# Mutations in a minibinder against an actinomycete class I SAM-dependent methyltransferase

The target was a class I SAM-dependent methyltransferase from Actinomycetes.

Target sequence: MVNLARQRLGAGVVVRQHDLDAPLDWLPDAGMDLAVLALVIHYVRDRVAALRELHRVLRPHGRLVLSTSHPTADWLTDGGSYFDARYVEEKWSCGLVHRFWRQPLQQWINEFTAADFVIERLVEHQPTAEMARHHSAEYGKLLREPGFIAVRLTKAPPSSR

Starting binder sequence: MTASEAAEEAMEFVQEKFKDLILRAGSEEDAEKAFNQYKDTMEGLLELLNEDDPDAEERLEKFKEKAKEMAEVVREKLEELRSS

This is the structural model for those sequences.
Amino acid sequence: MVNLARQRLGAGVVVRQHDLDAPLDWLPDAGMDLAVLALVIHYVRDRVAALRELHRVLRPHGRLVLSTSHPTADWLTDGGSYFDARYVEEKWSCGLVHRFWRQPLQQWINEFTAADFVIERLVEHQPTAEMARHHSAEYGKLLREPGFIAVRLTKAPPSSR
Amino acid sequence: MTASEAAEEAMEFVQEKFKDLILRAGSEEDAEKAFNQYKDTMEGLLELLNEDDPDAEERLEKFKEKAKEMAEVVREKLEELRSS
Repeated sequence: MVNLARQRLGAGVVVRQHDLDAPLDWLPDAGMDLAVLALVIHYVRDRVAALRELHRVLRPHGRLVLSTSHPTADWLTDGGSYFDARYVEEKWSCGLVHRFWRQPLQQWINEFTAADFVIERLVEHQPTAEMARHHSAEYGKLLREPGFIAVRLTKAPPSSR
Repeated sequence: MTASEAAEEAMEFVQEKFKDLILRAGSEEDAEKAFNQYKDTMEGLLELLNEDDPDAEERLEKFKEKAKEMAEVVREKLEELRSS
């Protein structure tokens, strides 16, 4: 689910995950202040095309906040080389199949900049020691091994290139 | 305000995704993993959404309330798995 917000225009716009695999031509240029992609981008088939569409619909200085699984977490789960870029299928114990794209951090960064975003912040969240003291060993792993990244991207003002 | 609506919708989406994963978990390990991932994902997103935002305190309190609700979902799921 993708959530787009408009300044001074009322309620935001909700875009479904699969709509990011095609142009967002029903949305005007520079009409949004914020886009939030929580755990969505790794399911998109052409991420740079989708990012370019999100860049188009954001106003100058607009922001895109996204979250995806950490490249090291994907690597440690899937195996092979950290530098592999490929689709992964993950089976949960309930039989649900989860298909997503994994790639090293450098490729995420290259894709963001290829869509003309400026990277404003990147967060590799780590729980506090207080939160970890009374939780499972798996929560304690997050103190040492990041599970997710969150990134805040901005649409730079027009500039000469 | 409009940014606040987008952030709230994203929080709701993340919560519903992980609630579904917890309810479908086939083991205590998978249920606990999903809950920890929910908390980690939400805290990372909120750090970026809440910076210099007048709605940040309200949004953080809402997350704490929802995390307590998710903890109850986990507790019930663990009881179900232990009794099977």

All structures and binding outcomes below were computed, and none was checked by experiment.

## Trial 1: A10->Q

The prediction was that if A10->Q was introduced into the binder's first helix, binding would weaken. A10 had rested against target V36. The glutamine hydrogen-bonded to the backbone of target M1 and V36 and also reached N3 and A38, while binder K17 lost contact with target L39. The new bonds may not have repaid the cost of fitting a longer, polar side chain against a nonpolar strand residue. The starting design remained the incumbent.

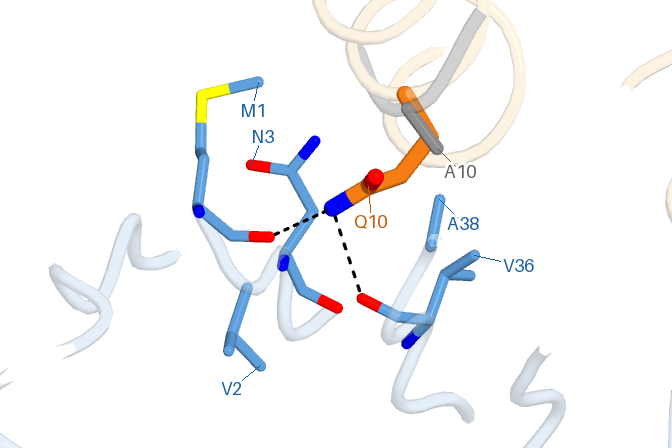
A10->Q with target M1, V2, N3, V36 and A38, showing the old side chain in gray, the new one in orange and target residues in blue. Here and below, any dashes link polar atoms that lie close in one sampled model; some don't hold up in repeat predictions, and the text doesn't count them.

## Trial 2: K39->L

Once K39->L was introduced into the second helix, the binder was predicted to be neither tighter nor weaker. The lysine had leaned on target Y139, whereas the leucine met M131. Binder A3 gained contact with target L34 and binder E43 a hydrogen bond to T128, but binder N36 and D40 left target Y139 and L142, respectively. These exchanges apparently balanced, and the mutation was not kept.

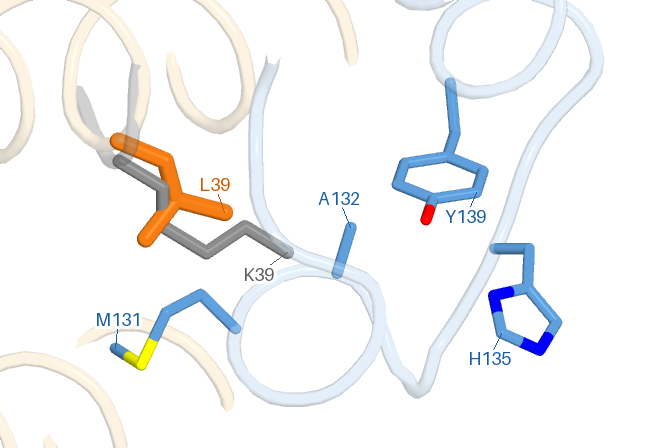
K39->L with target M131, A132, H135 and Y139.

## Trial 3: E47->A

The mutation modeled here was E47->A, in the second helix, and it appeared to impair binding. E47 had formed a salt bridge with target R121 and lain against both R121 and V123. Alanine, short and uncharged, made no lasting contact. Binder K17, N36 and D40 also lost contacts with target L39, S136 and L142, respectively. The glutamate probably served as both a counter-charge and a packing surface, and it stayed.

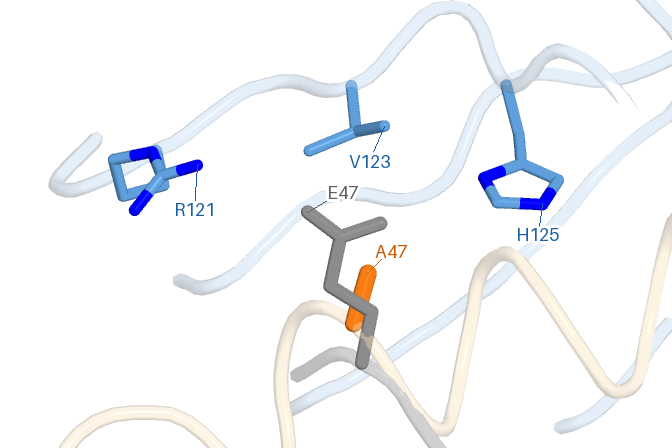
E47->A with target R121, V123 and H125.

## Trial 4: E9->Q and E51->Q

Modeling suggested that, with E9->Q and E51->Q, the binder lost affinity. In the first helix, E9 had rested on target N3, which Q9 only grazed. In the loop after the second helix, E51 had formed salt bridges with target R121 and R152, and Q51 reduced these to neutral hydrogen bonds. Binder L45 also left target A38. Losing the charge beside the arginines was a plausible cause, although the mutations were not tested separately. Neither was kept.

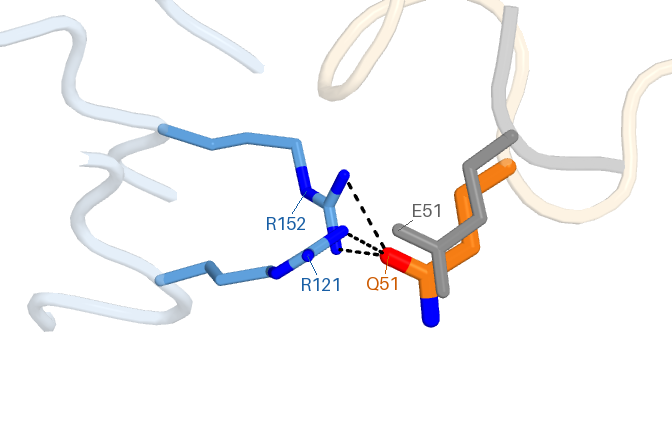
E51->Q with target R121 and R152.

## Trial 5: K39->L and D40->L

If K39->L and D40->L were introduced together, binding was expected to improve. Binder L39 again traded target Y139 for M131. D40 had sat against target H125, L142 and F148, and L40 kept these partners while adding P127 and M131. This largely nonpolar patch probably suited leucine better than a carboxylate, which is costly to strip of water. Since K39->L alone had made little difference, the gain pointed to D40->L, at least alongside binder L39. The double mutant became the incumbent.

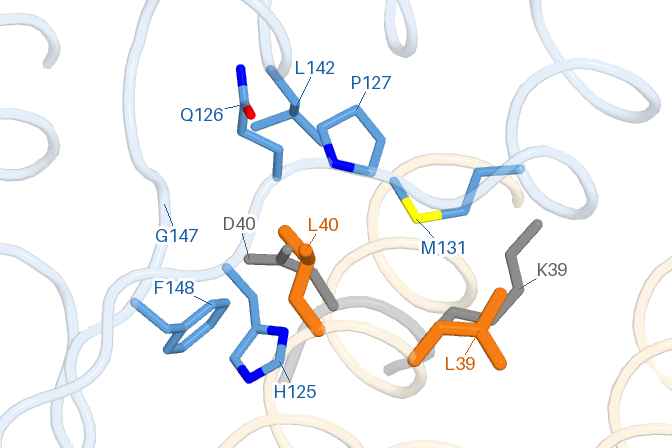
D40->L and K39->L with target H125, Q126, P127, M131, L142, G147 and F148.

## Trial 6: L49->F and D55->E

With L49->F and D55->E in place, the binder became a much weaker one in the prediction. L49, in the second helix, had fitted against target L34 and V65, and the phenylalanine kept V65 but exchanged L34 for V36. In the following loop, D55 had formed a salt bridge with target R6, whereas the longer glutamate found no stable partner despite its identical charge. Ring bulk, the broken salt bridge or both could have been responsible. The incumbent was unchanged.

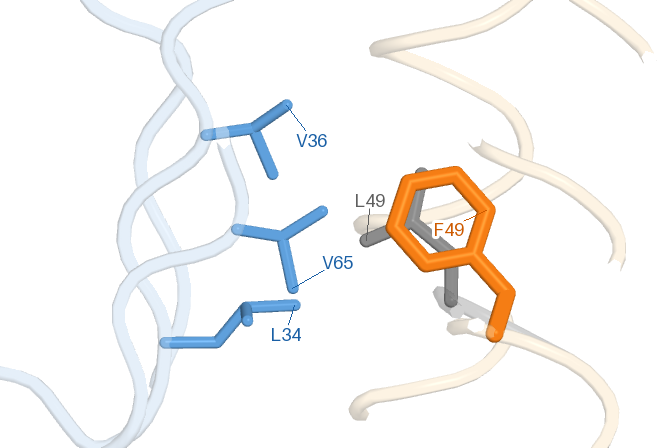
L49->F with target L34, V36 and V65.

## Trial 7: E43->F

This trial modeled E43->F, in the second helix, and it appeared to impair binding severely. E43 had lain against target H125, and the phenylalanine touched both H125 and T128, so the contacts alone did not explain the decline. A bulky, nonpolar ring may have been a poor match for these polar loop residues. E43 was retained.

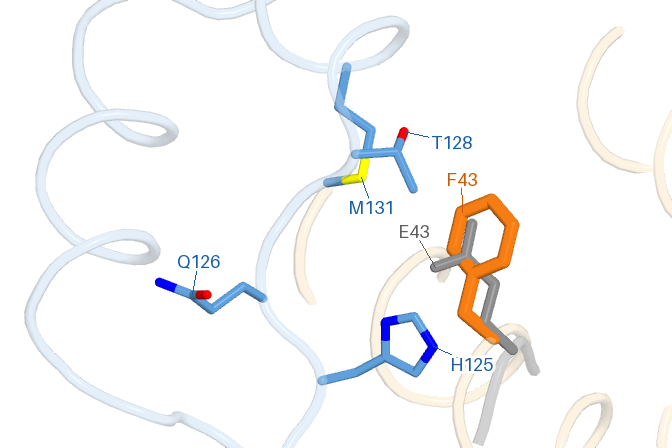
E43->F with target H125, Q126, T128 and M131.

## Trial 8: L48->Y and E51->Y

Modeling suggested that, upon L48->Y and E51->Y, the binder suffered a large loss of affinity. L48, late in the second helix, had nestled among target V65, R121, V123, A150, V151 and R152, with a backbone hydrogen bond to R152. E51 had paired with the same arginines. The mutant could not be placed reliably on the target, so its contacts were unknown. Crowding of the leucine's site and loss of the negative charge were both possible causes. The pair was discarded.

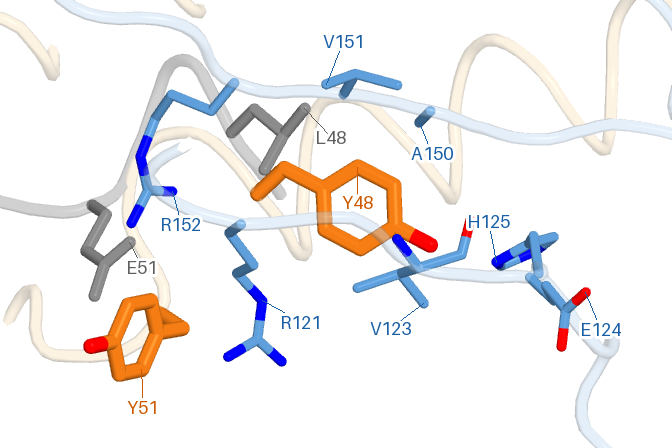
L48->Y and E51->Y with target R121, V123, E124, H125, A150, V151 and R152.

## Trial 9: E43->D and E51->V

If the binder carried E43->D and E51->V, its binding was predicted to weaken sharply. D43 kept the glutamate's contact with target H125, added a hydrogen bond to it and touched T128, while binder L39 reached target E130. V51, however, gave up the salt bridges with target R121 and R152 and merely brushed R152. That loss was the likelier cause, in line with the earlier replacements of E51, though a cost from shortening residue 43 could not be excluded. The incumbent stood.

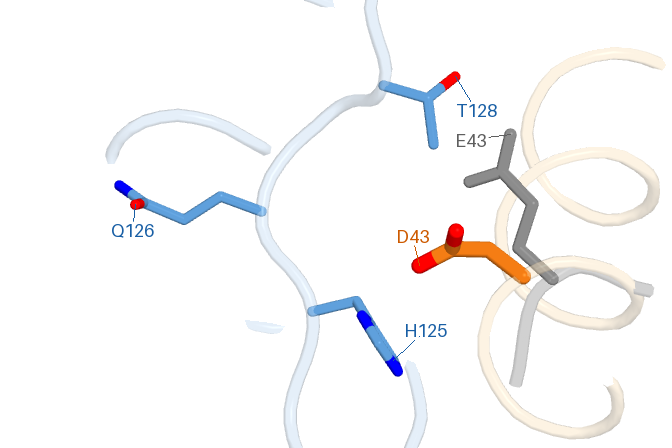
E43->D with target H125, Q126 and T128.

## Trial 10: M42->A

Once M42->A was introduced, the binder was predicted to be a tighter one. Residue 42 lay in the second helix and made no persistent target contact as either methionine or alanine, so direct contacts offered no explanation. Alanine favors helices, and the smaller side chain may have changed how the binder's own helices settled. The mutation joined K39->L and D40->L in the new incumbent.

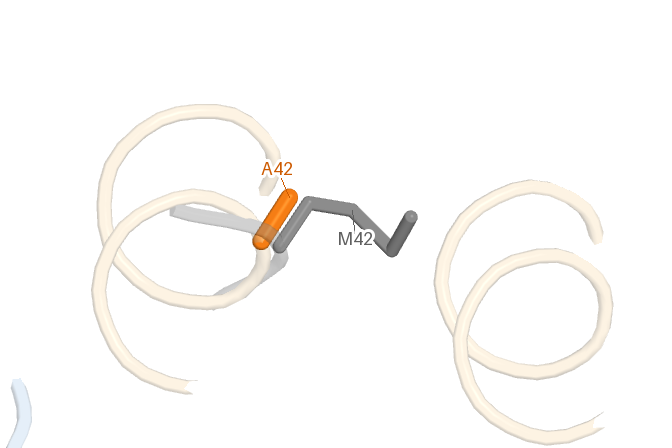
M42->A, with no target residue near enough to be drawn.

## Trial 11: P54->L

The model here carried P54->L, which appeared to impair binding. P54, in the loop after the second helix, had rested on target A5 and L9. The leucine held no contact, and the binder shifted on the target. Binder L21 gained target M1, but binder M1 and A3 lost their backbone hydrogen bonds to target G12 and G10, and A3 left target L34. Proline's rigidity may have held the loop in a shape that supported the original placement. P54 was kept.

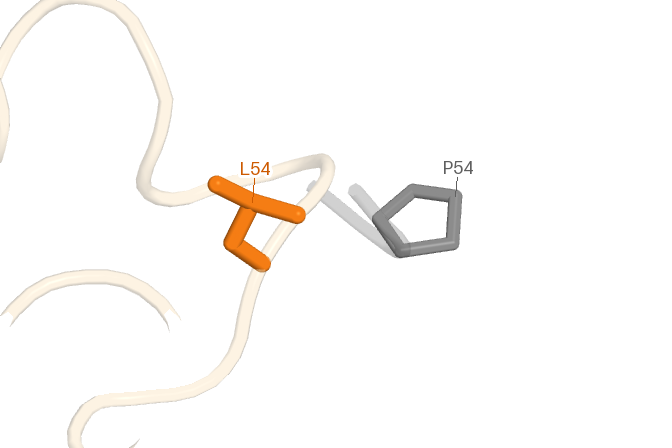
P54->L, with the old binder laid onto the new pose and no target residue near enough to be drawn.

## Trial 12: A7->M and K33->R

Modeling suggested that A7->M and K33->R together cost the binder affinity. A7, in the first helix, had no regular partner, whereas M7 reached target L34. K33, in the second helix, had lain against target E138, which R33 hardly met. Binder A3 lost target L34, and the backbone hydrogen bonds from binder M1 and A3 to target G12 and G10 disappeared again. The methionine may have displaced the binder's N-terminus, but its effect was not isolated. Neither mutation was adopted.

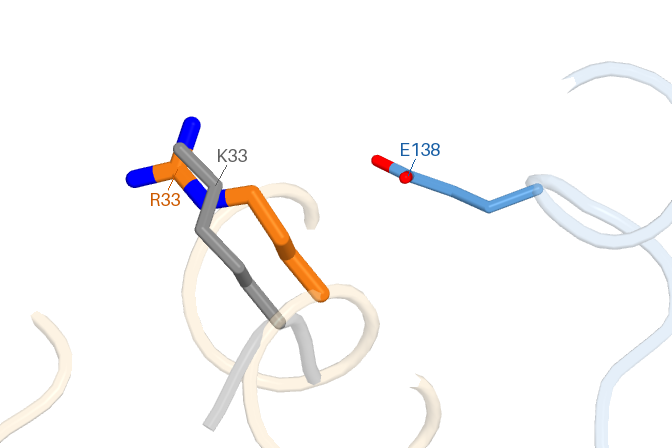
K33->R with target E138.

## Trial 13: E29->A and A71->E

If E29->A and A71->E were both introduced, binding was expected to weaken. In the second helix, A29 removed the like charge that E29 had placed near target E138 and made no contact itself. In the third helix, where A71 had been free of the target, E71 formed a salt bridge with target R133 and touched H134. Both changes looked favorable locally, but binder E9 lost target V14 and its salt bridge with R16, and binder N36 left target L142. Those losses may have outweighed the gains, and the incumbent remained.

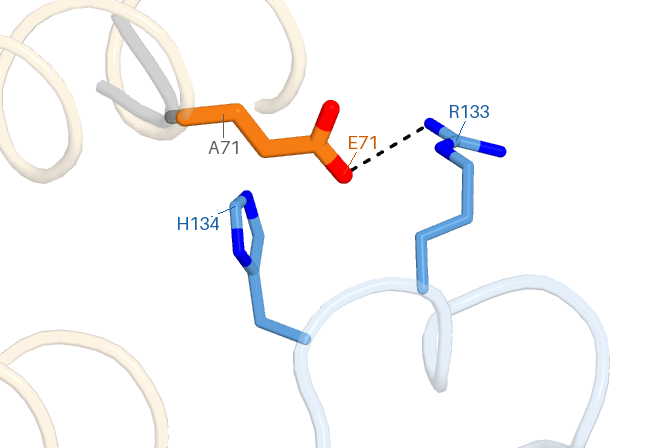
A71->E with target R133 and H134.

## Trial 14: K33->R and F63->Y

Once K33->R and F63->Y were introduced, the modeled binder was about as tight as the incumbent. This time R33 kept the lysine's contact with target E138, touched W92 and formed a salt bridge with E90, while binder A34 also gained W92. Residue 63, in the third helix, had no steady target contact in either form. The salt bridge had been absent in trial 12, so it may not have been a dependable feature of arginine here. The pair was not carried forward.

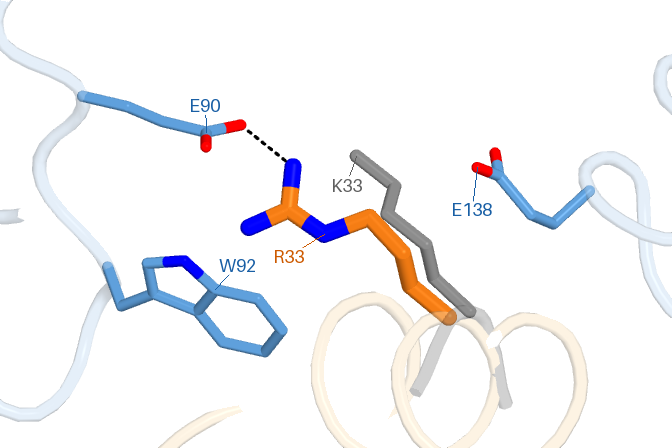
K33->R with target E90, W92 and E138.

## Trial 15: N36->L

The mutation modeled was N36->L, in the second helix, and it appeared to leave binding essentially unaffected. The asparagine had rested on target L142, whereas the leucine lay against M131 and E138. Exchanging one set of neighbors for another apparently brought no net benefit, and N36 was retained.

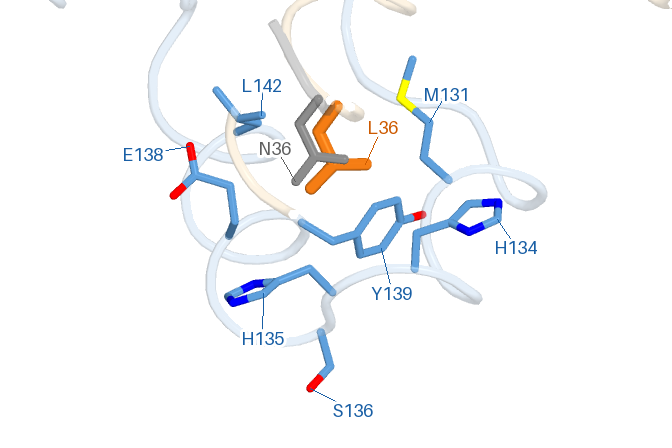
N36->L with target M131, H134, H135, S136, E138, Y139 and L142.

## Final design

The best design was the incumbent from trial 10, carrying K39->L, D40->L and M42->A. Its predicted binding was far better than that of the starting design, and its interface was modeled with confidence.

Final binder sequence: MTASEAAEEAMEFVQEKFKDLILRAGSEEDAEKAFNQYLLTAEGLLELLNEDDPDAEERLEKFKEKAKEMAEVVREKLEELRSS

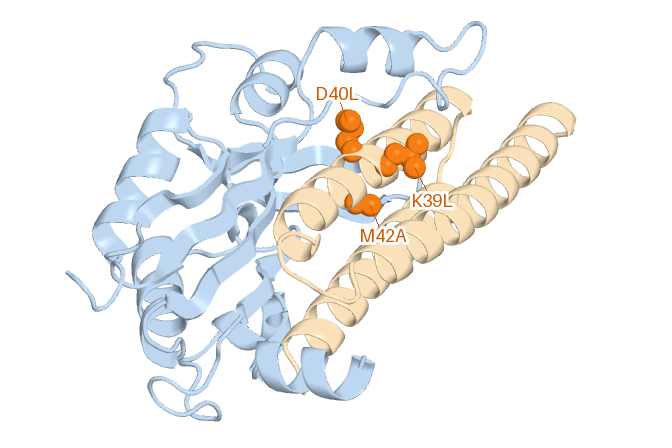
The final complex, with the target in pale blue, the binder in pale orange and the side chains that differ from the start as orange spheres.

## What the predictions favored

The binder's second helix and the following loop carried much of the modeled interface. The predictions favored leucine at binder position 40, by target P127 and L142, in combination with leucine at 39 against target M131. They also favored acidic side chains facing the target's arginines: E47 at R121, E51 at R121 and R152, and D55 at R6. Binder L48 and L49 supplied aliphatic packing around target V65. The support for positions 48, 49, 51 and 55 came only from paired mutations.

Single mutations favored alanine over glutamine at binder position 10, glutamate over phenylalanine at 43, proline over leucine at 54, and alanine over methionine at 42, which made no lasting target contact. Position 36 accepted either asparagine or leucine.

The predictions argued against aromatic replacements at binder positions 43, 48 and 49, against neutralizing E47 or E51, and against changes that loosened the N-terminal backbone bonds to target G10 and G12. Added contacts were no assurance of better predicted binding, particularly when established ones were lost elsewhere.